A lone tyrosine stands among the leucines and charged side chains of a helical site on the target, a DUF116 domain-containing protein from a Candidatus Bathyarchaeota archaeon. An 89-residue minibinder meets this site with its second and fourth helices.

Target sequence: MGVDEKQLLQLYVDTKNNASKKKFATASYSERILLLPQCLHSRDCHAELKEYGYECVECGKCGIPEITHQAKKPSYKDVFIILGGCVATKILSKGKPKACLGVSCLKELVLGSFVCEKLGVAAQGIALLRDGCVETAVNWKKVNNVLRLNLTLHK

Starting binder: DFYELLKILKRLKELVKKIKDEEEIFKLAEVVQQILDLFMELVEEIDEDDEDDEELDKLIDEIDEEMAEIVDAILEFYFRNRGKRKKDN

Here is the predicted structure of the unmutated complex.
């Protein structure tokens, strides 16, 4: 009665985040990727879809340009804006980063966690605040905090 | 304390192997959520002197791993059960 599917999926994501946090934070920033969902785009977004996701035109109508700059400051390997899990799997399989921070709905985070675990990629997942095809939302402060997790300076 | 949490989690892992229906899944998930909440409270209460305790660090790591294994099993059963429901009626 007190737990539904959404809560079960969130419990899974939280638990897997805890279990992978040290490994994620130990990976150098240059070995991490950030995966963002295209549904964060504004309705007026003119980004072009390419082989590995959308290319942001930095119009400033959503939070993607800012978080991309925040990831690039510490030299994240790459930032991808993707439509779905098939592209995410391609990126992870080909690039084989040591760590991945993903933003998506809970069901996609669960699938992404499974893929990362199979590939040995340390994953952190942050769920969207609302669902939709466009103009969704995420807690950008939480995303930025996880981006900056670093235990490499701690022996 | 952390030792008691680990004992409980090891017992829960055995109970997960005996799950028979979806109602048991949600009940176990609720218990795991309560354990997670308590675990996070205990972690926040760790004394500065205890932060360098390697034995404590290993115990915390083991708790994280046990919870991950339990949740893996819960989710695996949950999705397996949904596949069977597509064939019912």
């Amino acid at each position: 009665m007190g737990v539904d599917e959404k809560q079960l999926l969130q419990l899974y994501v939280d638990t897997k985040n805890n279990a992978s946090k040290k490994k994620f934070a130990t990976a150098s920033y240059s070995e991490r990727i950030l995966l963002l969902p295209q549904c964060l785009h504004s309705r007026d977004c003119h980004a072009e879809l390419k082989e590995y996701g959308y290319e942001c035109v930095e119009c400033g109508k959503c939070g993607i340009p800012e978080i991309t700059h925040q990831a690039k400051k510490p030299s994240y390997k790459d930032v991808f804006i993707i439509l779905g899990g098939c592209v995410a799997t391609k990126i992870l399989s080909k690039g084989k980063p040591k760590a991945c921070l993903g933003v998506s709905c809970l069901k996609e985070l669960v699938l992404g966690s499974f893929v990362c675990e199979k590939l040995g990629v340390a994953a952190q997942g942050i769920a969207l605040l609302r669902d939709g095809c466009v103009e969704t939302a995420v807690n950008w402060k939480k995303v930025n905090n996880v981006l900056r997790l670093n235990l490499t300076l701690h022996k | 304390d952390f030792y008691e949490l680990l004992k409980i989690l090891k017992r829960l892992k055995e109970l997960v192997k005996k799950i028979k229906d979806e109602e048991e899944i949600f009940k176990l998930a609720e218990v795991v959520q309560q354990i997670l909440d308590l675990f996070m409270e205990l972690v926040e209460e760790i004394d500065e002197d205890d932060e360098d305790d390697e034995e404590l660090d290993k115990l915390i790591d083991e708790i994280d791993e046990e919870m991950a294994e339990i949740v893996d099993a819960i989710l695996e059963f949950y999705f397996r059960n949904r596949g069977k429901r597509k064939k019912d009626n």

Every structure here, and every gain, loss or tie, is a computed estimate rather than a measurement. Each design makes one substitution in the binder and is compared with the reference, the best design so far, which at first is the starting binder.

## Design 1: Ile74Phe

Q: Ile74, on the binder's fourth helix, only grazes target Leu8. Does Ile74Phe improve binding, or is it a liability?

A: Neither; it is predicted to be neutral. The ring rests on target Leu8 and Leu11, with new contacts elsewhere to target Leu8, Asp14 and Asn18. Phenylalanine suits leucine neighbors, but the extra contact brings no clear benefit, and Ile74 stays.

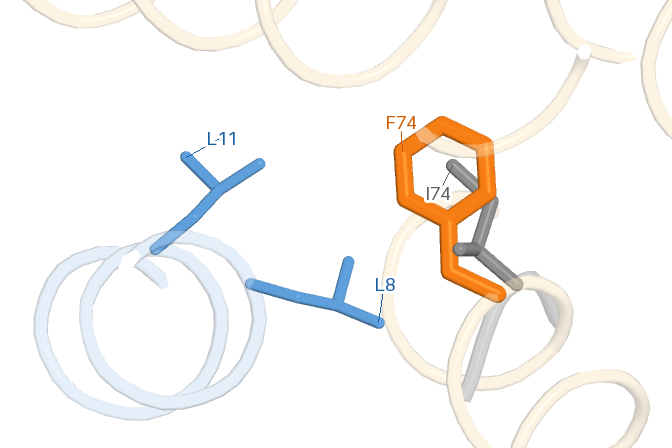
Ile74Phe beside target Leu8 and Leu11, with the old side chain gray, the new one orange and target residues blue. The close-ups each come from a single predicted structure, whose polar contacts are dashed; the discussion ignores those that don't recur across predictions.

## Design 2: Glu30Arg

Q: Glu30, on the binder's second helix, lies against target Val3. Would the Glu30Arg variant bind better or worse than the reference?

A: Better, by prediction. Arg30 only brushes target Asp4, and binder Phe26 loses touch with Val3, so packing does not explain the gain. Replacing a negative charge with a positive one near the acidic Asp4 may help, even without a salt bridge. This design becomes the reference.

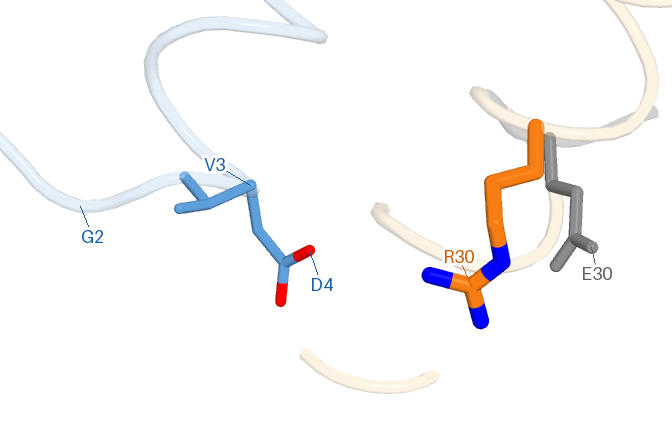
Glu30Arg with target Gly2, Val3 and Asp4.

## Design 3: Asp64Met

Q: Asp64, on the binder's fourth helix, rests against target Asn18. Does Asp64Met make the binder stickier?

A: No, it is predicted to be far less sticky. Methionine keeps the contact with target Asn18 and adds Ala19, so the contacts offer no explanation for the drop. Asp64 stays.

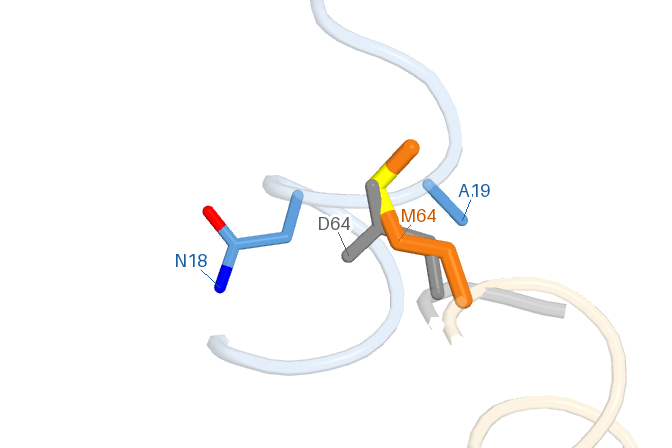
Asp64Met with target Asn18 and Ala19.

## Design 4: Gln33Trp

Q: Gln33, on the binder's second helix, leans on target Leu11. How does Gln33Trp change binding?

A: It is expected to erode binding severely. Tryptophan spreads over target Gln7, Gln10 and Leu11, but binder Ile74 leaves target Leu8, and binder Tyr78 loses its hydrogen bond to target Glu5. The bulky ring may shift how the two helices sit on the target. The substitution is dropped.

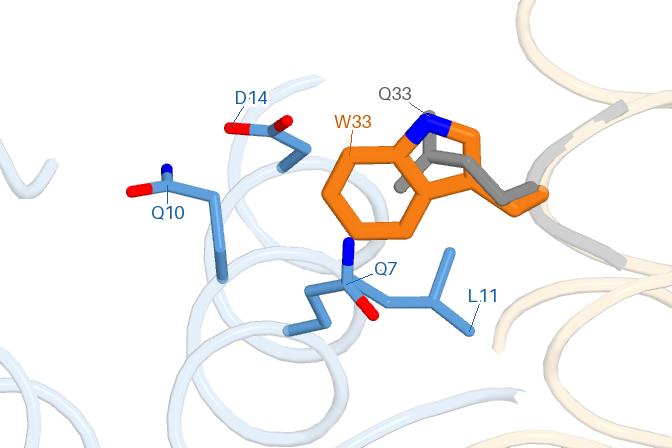
Gln33Trp with target Gln7, Gln10, Leu11 and Asp14.

## Design 5: Asp64Arg

Q: Binder Asp64 still sits against target Asn18. Does Asp64Arg confer improved recognition of the target?

A: No; predicted recognition is unaffected. Arginine hydrogen-bonds to target Asn18 and touches Ala19. Binder Leu36 gains contact with target Asp14 and Asn18, while binder Ile74 slips off target Leu8. Since reversing the charge makes little difference, a negative charge seems unnecessary here. The reference is unchanged.

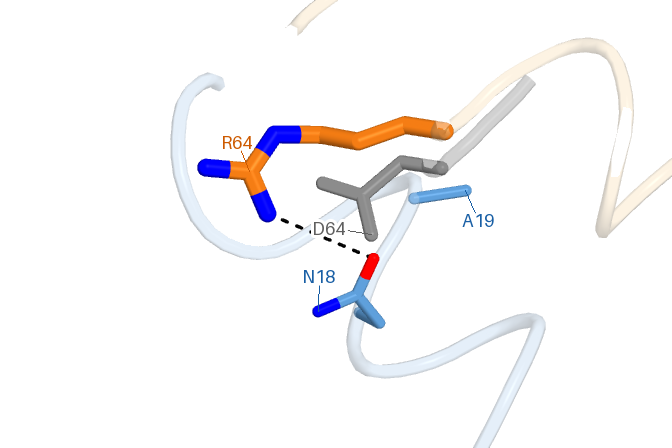
Asp64Arg with target Asn18 and Ala19.

## Design 6: Phe26His

Q: Phe26, on the binder's second helix, covers target Asp4 and Leu8. Does Phe26His improve binding, or is it a liability?

A: It is a major liability in the prediction. Histidine touches target Val3 instead, and binder Ile74 and Leu75 both lose Leu8. The smaller, more polar ring probably fails to hold together the nonpolar cluster around that leucine. Phe26 is kept.

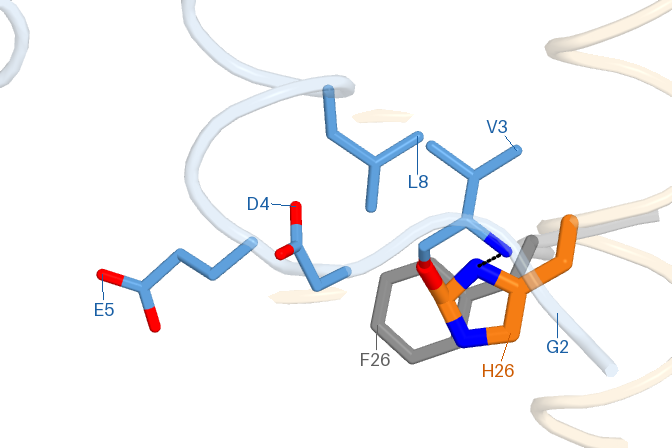
Phe26His with target Gly2, Val3, Asp4, Glu5 and Leu8.

## Design 7: Tyr78Trp

Q: Tyr78, on the binder's fourth helix, lies against target Glu5 and Leu8 and hydrogen-bonds to Glu5. Would the Tyr78Trp variant bind better or worse than the reference?

A: Much worse, as modelled. Tryptophan touches the same residues but makes no hydrogen bond. Tyrosine's hydroxyl is a good partner for a carboxylate, and losing it is the likely cost, though the larger ring may also fit less well. Tyr78 remains.

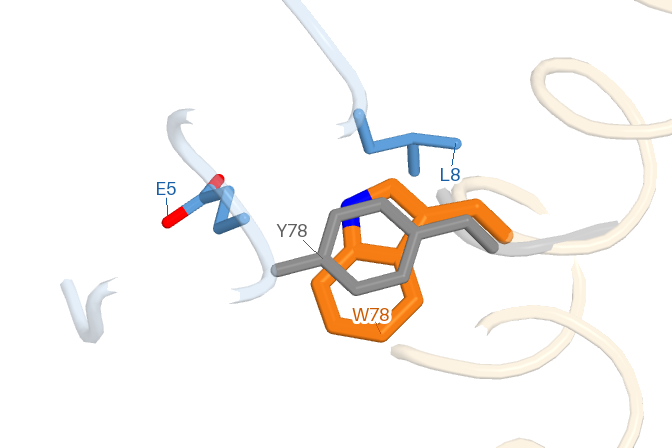
Tyr78Trp with target Glu5 and Leu8.

## Design 8: Leu36Glu

Q: Leu36, on the binder's second helix, lightly touches target Leu11, Asp14, Thr15 and Asn18. Does Leu36Glu make the binder stickier?

A: No, its predicted grip is far weaker. Glutamate hydrogen-bonds to target Thr15 and Asn18, while binder Asp64 loses Asn18 and binder Ile74 loses target Leu8. The new bonds probably cannot repay the cost of partly burying a negative charge near target Asp14. The reference keeps Leu36.

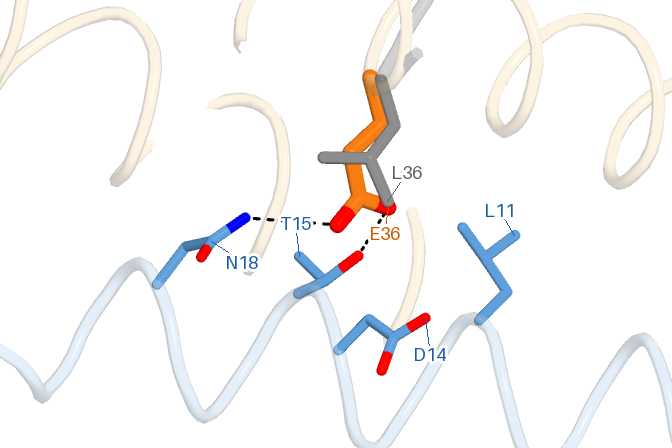
Leu36Glu with target Leu11, Asp14, Thr15 and Asn18.

## Design 9: Asp72Tyr

Q: Asp72, on the binder's fourth helix, forms a salt bridge with target Lys16. How does Asp72Tyr change binding?

A: It sharply erodes predicted binding. Tyrosine reaches target Phe114, and binder Leu36 and Met40 gain contacts around target Asn18. However, the Lys16 bridge disappears, as do binder Asp61's bridge to target Lys22 and binder Asp64's contact with Asn18. Aromatic packing seems a poor trade for the charge pairing. Asp72 stays.

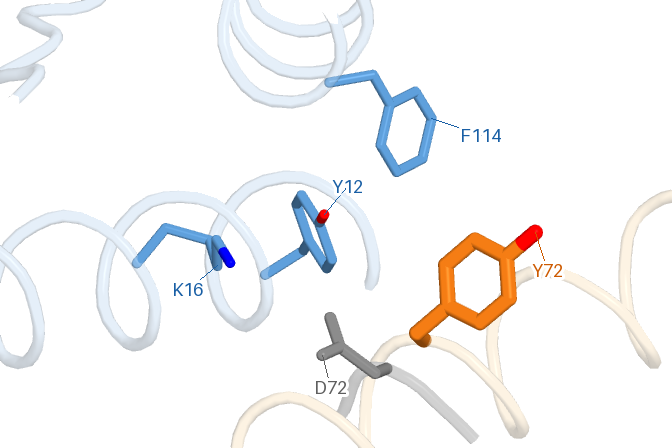
Asp72Tyr with target Tyr12, Lys16 and Phe114.

## Design 10: Gln33Arg

Q: Binder Gln33 rests on target Leu11. Does Gln33Arg confer improved recognition of the target?

A: Yes, predicted recognition improves. Arginine keeps the Leu11 contact and adds a salt bridge to target Asp14. Binder Leu36 settles against Asp14 and target Asn18, and binder Asp64 now hydrogen-bonds to Asn18, although binder Ile74 leaves target Leu8. Arginine likely fits because its nonpolar stem can lie on the leucine while its charged tip meets the aspartate. The new reference carries Glu30Arg/Gln33Arg.

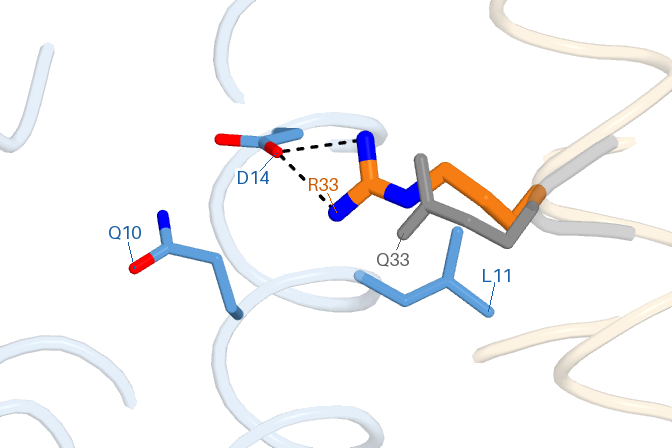
Gln33Arg with target Gln10, Leu11 and Asp14.

## Design 11: Phe26Tyr

Q: In this reference, binder Phe26 rests on target Asp4. Does Phe26Tyr improve binding, or is it a liability?

A: Neither; the computed effect is neutral. Tyrosine holds the same contact, though binder Phe79 loses target Leu9. Unlike histidine, tyrosine preserves the six-membered ring, which may be what this position needs. The substitution is not carried forward.

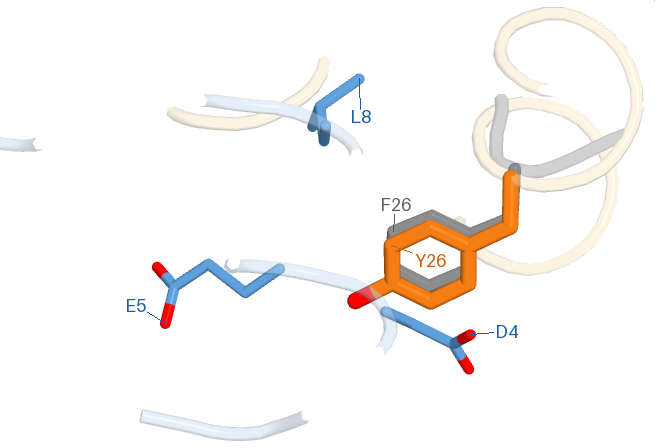
Phe26Tyr with target Asp4, Glu5 and Leu8.

## Design 12: Val32Leu

Q: Val32, on the binder's second helix, sits against target Leu11. Would the Val32Leu variant bind better or worse than the reference?

A: Neither; it is predicted to bind about the same. Leucine meets the same target residue and finds no new partner. Either aliphatic side chain appears to cover Leu11 adequately, and Val32 stays.

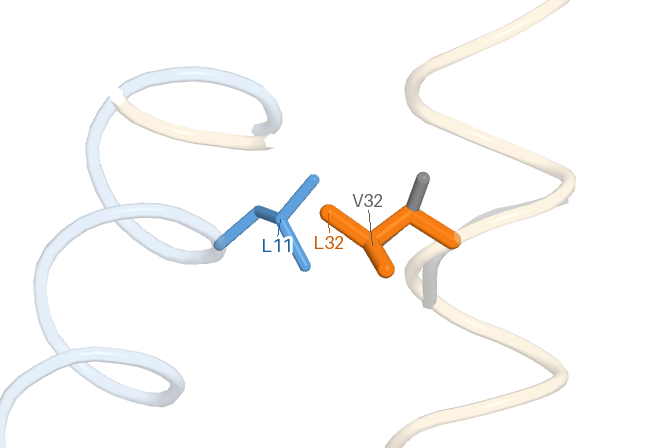
Val32Leu with target Leu11.

## Design 13: Ala68Val

Q: Ala68, on the binder's fourth helix, just skims target Thr15 and Lys16. Does Ala68Val make the binder stickier?

A: No, it is expected to be about equally sticky. Valine presses against target Lys16, and binder Leu36 picks up target Thr15. There seems to be room for a slightly larger side chain but little reward for filling it. Ala68 is retained.

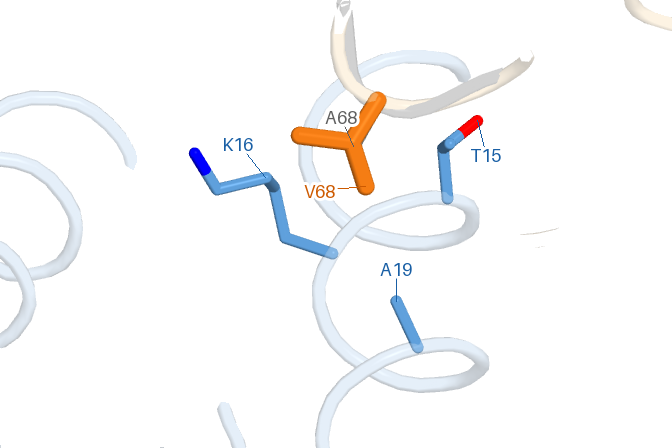
Ala68Val with target Thr15, Lys16 and Ala19.

## Design 14: Leu36Ile

Q: Binder Leu36 now lies against target Asp14 and Asn18. How does Leu36Ile change binding?

A: It erodes binding in the model. Isoleucine only grazes target Leu11, Thr15 and Asn18, and binder Asp64 loses its hydrogen bond to Asn18. The two side chains are equally large and similarly nonpolar, so shape is the likely cause: isoleucine branches nearer the backbone and may not reach as well. Leu36 stays.

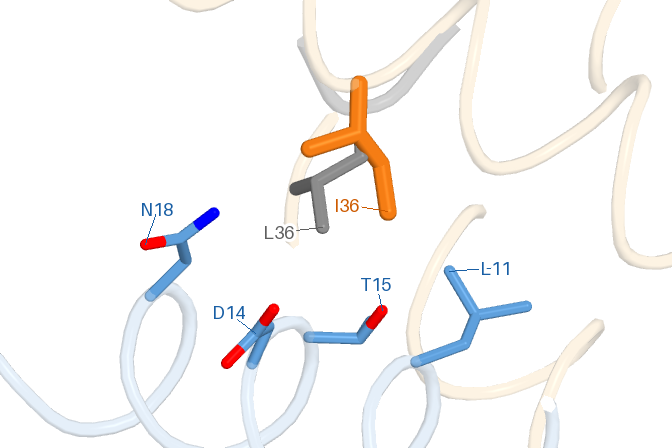
Leu36Ile with target Leu11, Asp14, Thr15 and Asn18.

## Design 15: Arg33Thr

Q: Binder Arg33 lies across target Leu11 and forms a salt bridge with Asp14. Does Arg33Thr confer improved recognition of the target?

A: No, predicted recognition worsens. Threonine scarcely reaches Leu11, the salt bridge is gone, and binder Leu36 and Asp64 lose their packing and hydrogen bond, respectively, with target Asn18. Binder Ile74 and Leu75 gain contacts with target Leu8 and Phe114, apparently too little to compensate. This supports the idea that length and positive charge both matter here, and Arg33 is kept.

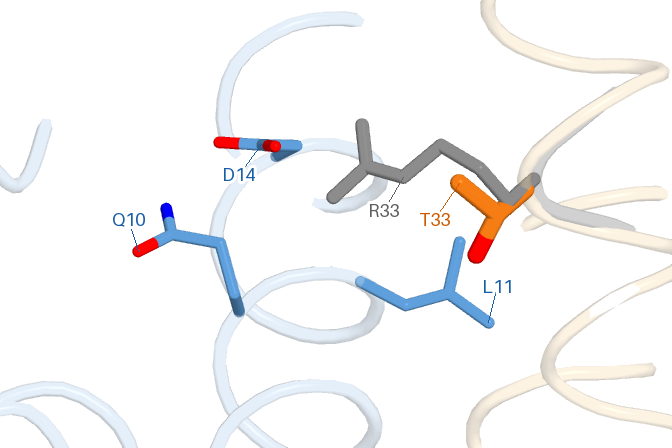
Arg33Thr with target Gln10, Leu11 and Asp14.

## Design 16: Asp61Gln

Q: Asp61, on the binder's fourth helix, pairs with target Lys22 in the starting design but hardly touches it in this reference. Does Asp61Gln improve binding, or is it a liability?

A: Neither; the prediction is neutral. Glutamine makes no lasting contact with the target. With the pairing already faint, there is probably little to lose by removing the charge. The reference stands.

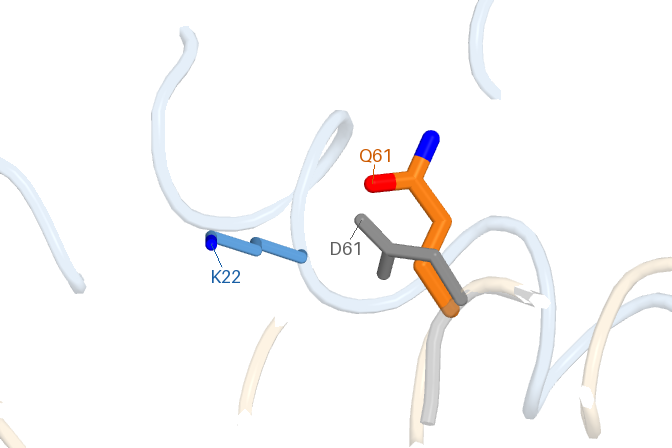
Asp61Gln with target Lys22.

## Design 17: Leu36Tyr

Q: Binder Leu36 is in contact with target Asp14 and Asn18. Would the Leu36Tyr variant bind better or worse than the reference?

A: Neither; predicted binding is about the same. Tyrosine keeps both contacts. Elsewhere, gains such as a salt bridge from binder Arg30 to target Asp4 come with losses such as binder Val71's contact with target Thr15. The position seems to accept an uncharged side chain with enough reach. Leu36 remains.

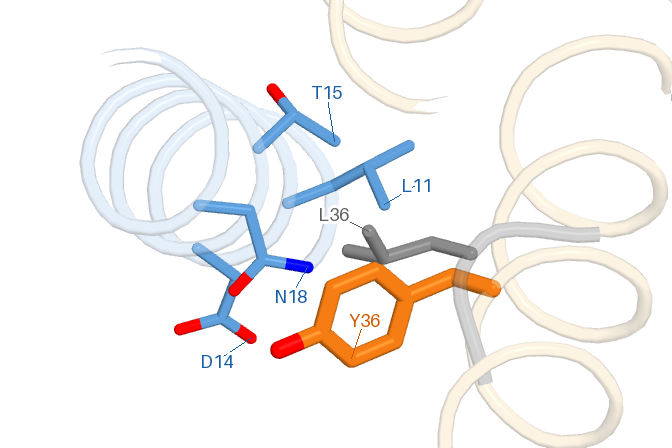
Leu36Tyr with target Leu11, Asp14, Thr15 and Asn18.

## Design 18: Asp64Leu

Q: Binder Asp64 now hydrogen-bonds to target Asn18 and touches Ala19. Does Asp64Leu make the binder stickier?

A: No, it is about equally sticky by prediction. Leucine rests on both residues without the hydrogen bond, which therefore seems dispensable. Methionine makes the same contacts on an earlier reference yet fares far worse, so nonpolar character alone cannot explain that result. Asp64 stays.

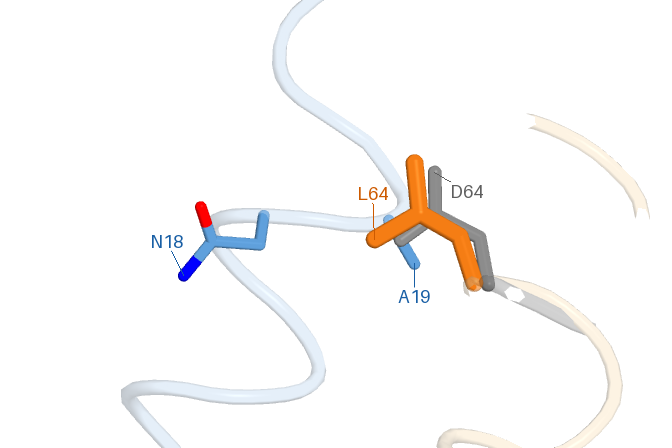
Asp64Leu with target Asn18 and Ala19.

## The best design

The best design is Design 10, carrying Glu30Arg/Gln33Arg. It is predicted to bind far better than the starting binder, and its interface is modelled with confidence.

Final binder: DFYELLKILKRLKELVKKIKDEEEIFKLARVVRQILDLFMELVEEIDEDDEDDEELDKLIDEIDEEMAEIVDAILEFYFRNRGKRKKDN

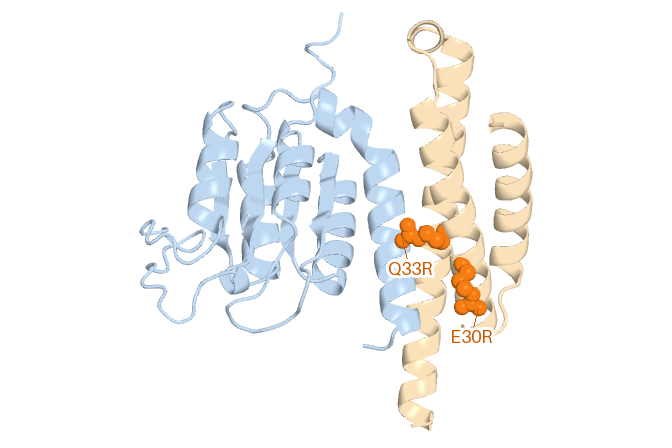
The final complex, with the target pale blue, the binder pale orange and the side chains that differ from the start as orange spheres.

## What the target wants

The predictions favor a nonpolar center flanked by matched charges. Binder Val32, Val71, Leu75 and Phe79 cover target Leu8, Leu9, Leu11 and Tyr12, although of these binder positions only 32 is varied here, with leucine matching valine.

Around that center, they favor arginine at binder position 33, spanning target Leu11 and Asp14, and arginine over glutamate at 30, near target Asp4. Binder Asp72 is worth keeping for its salt bridge to target Lys16 and its hydrogen bond to Tyr12, despite the like charge of target Glu117 nearby. So is binder Tyr78, for its hydrogen bond to target Glu5. Binder position 26 takes phenylalanine or tyrosine, and 36 takes leucine or tyrosine. Positions 61, 68 and 74 are indifferent to the substitutions tried, and 64 accepts aspartate, arginine or leucine.

The predictions disfavor histidine at binder position 26, tryptophan or threonine at 33, glutamate or isoleucine at 36, methionine at 64, tyrosine at 72 and tryptophan at 78. Added bulk alone brings no predicted gain, and both improvements place a positive charge near an aspartate of the target.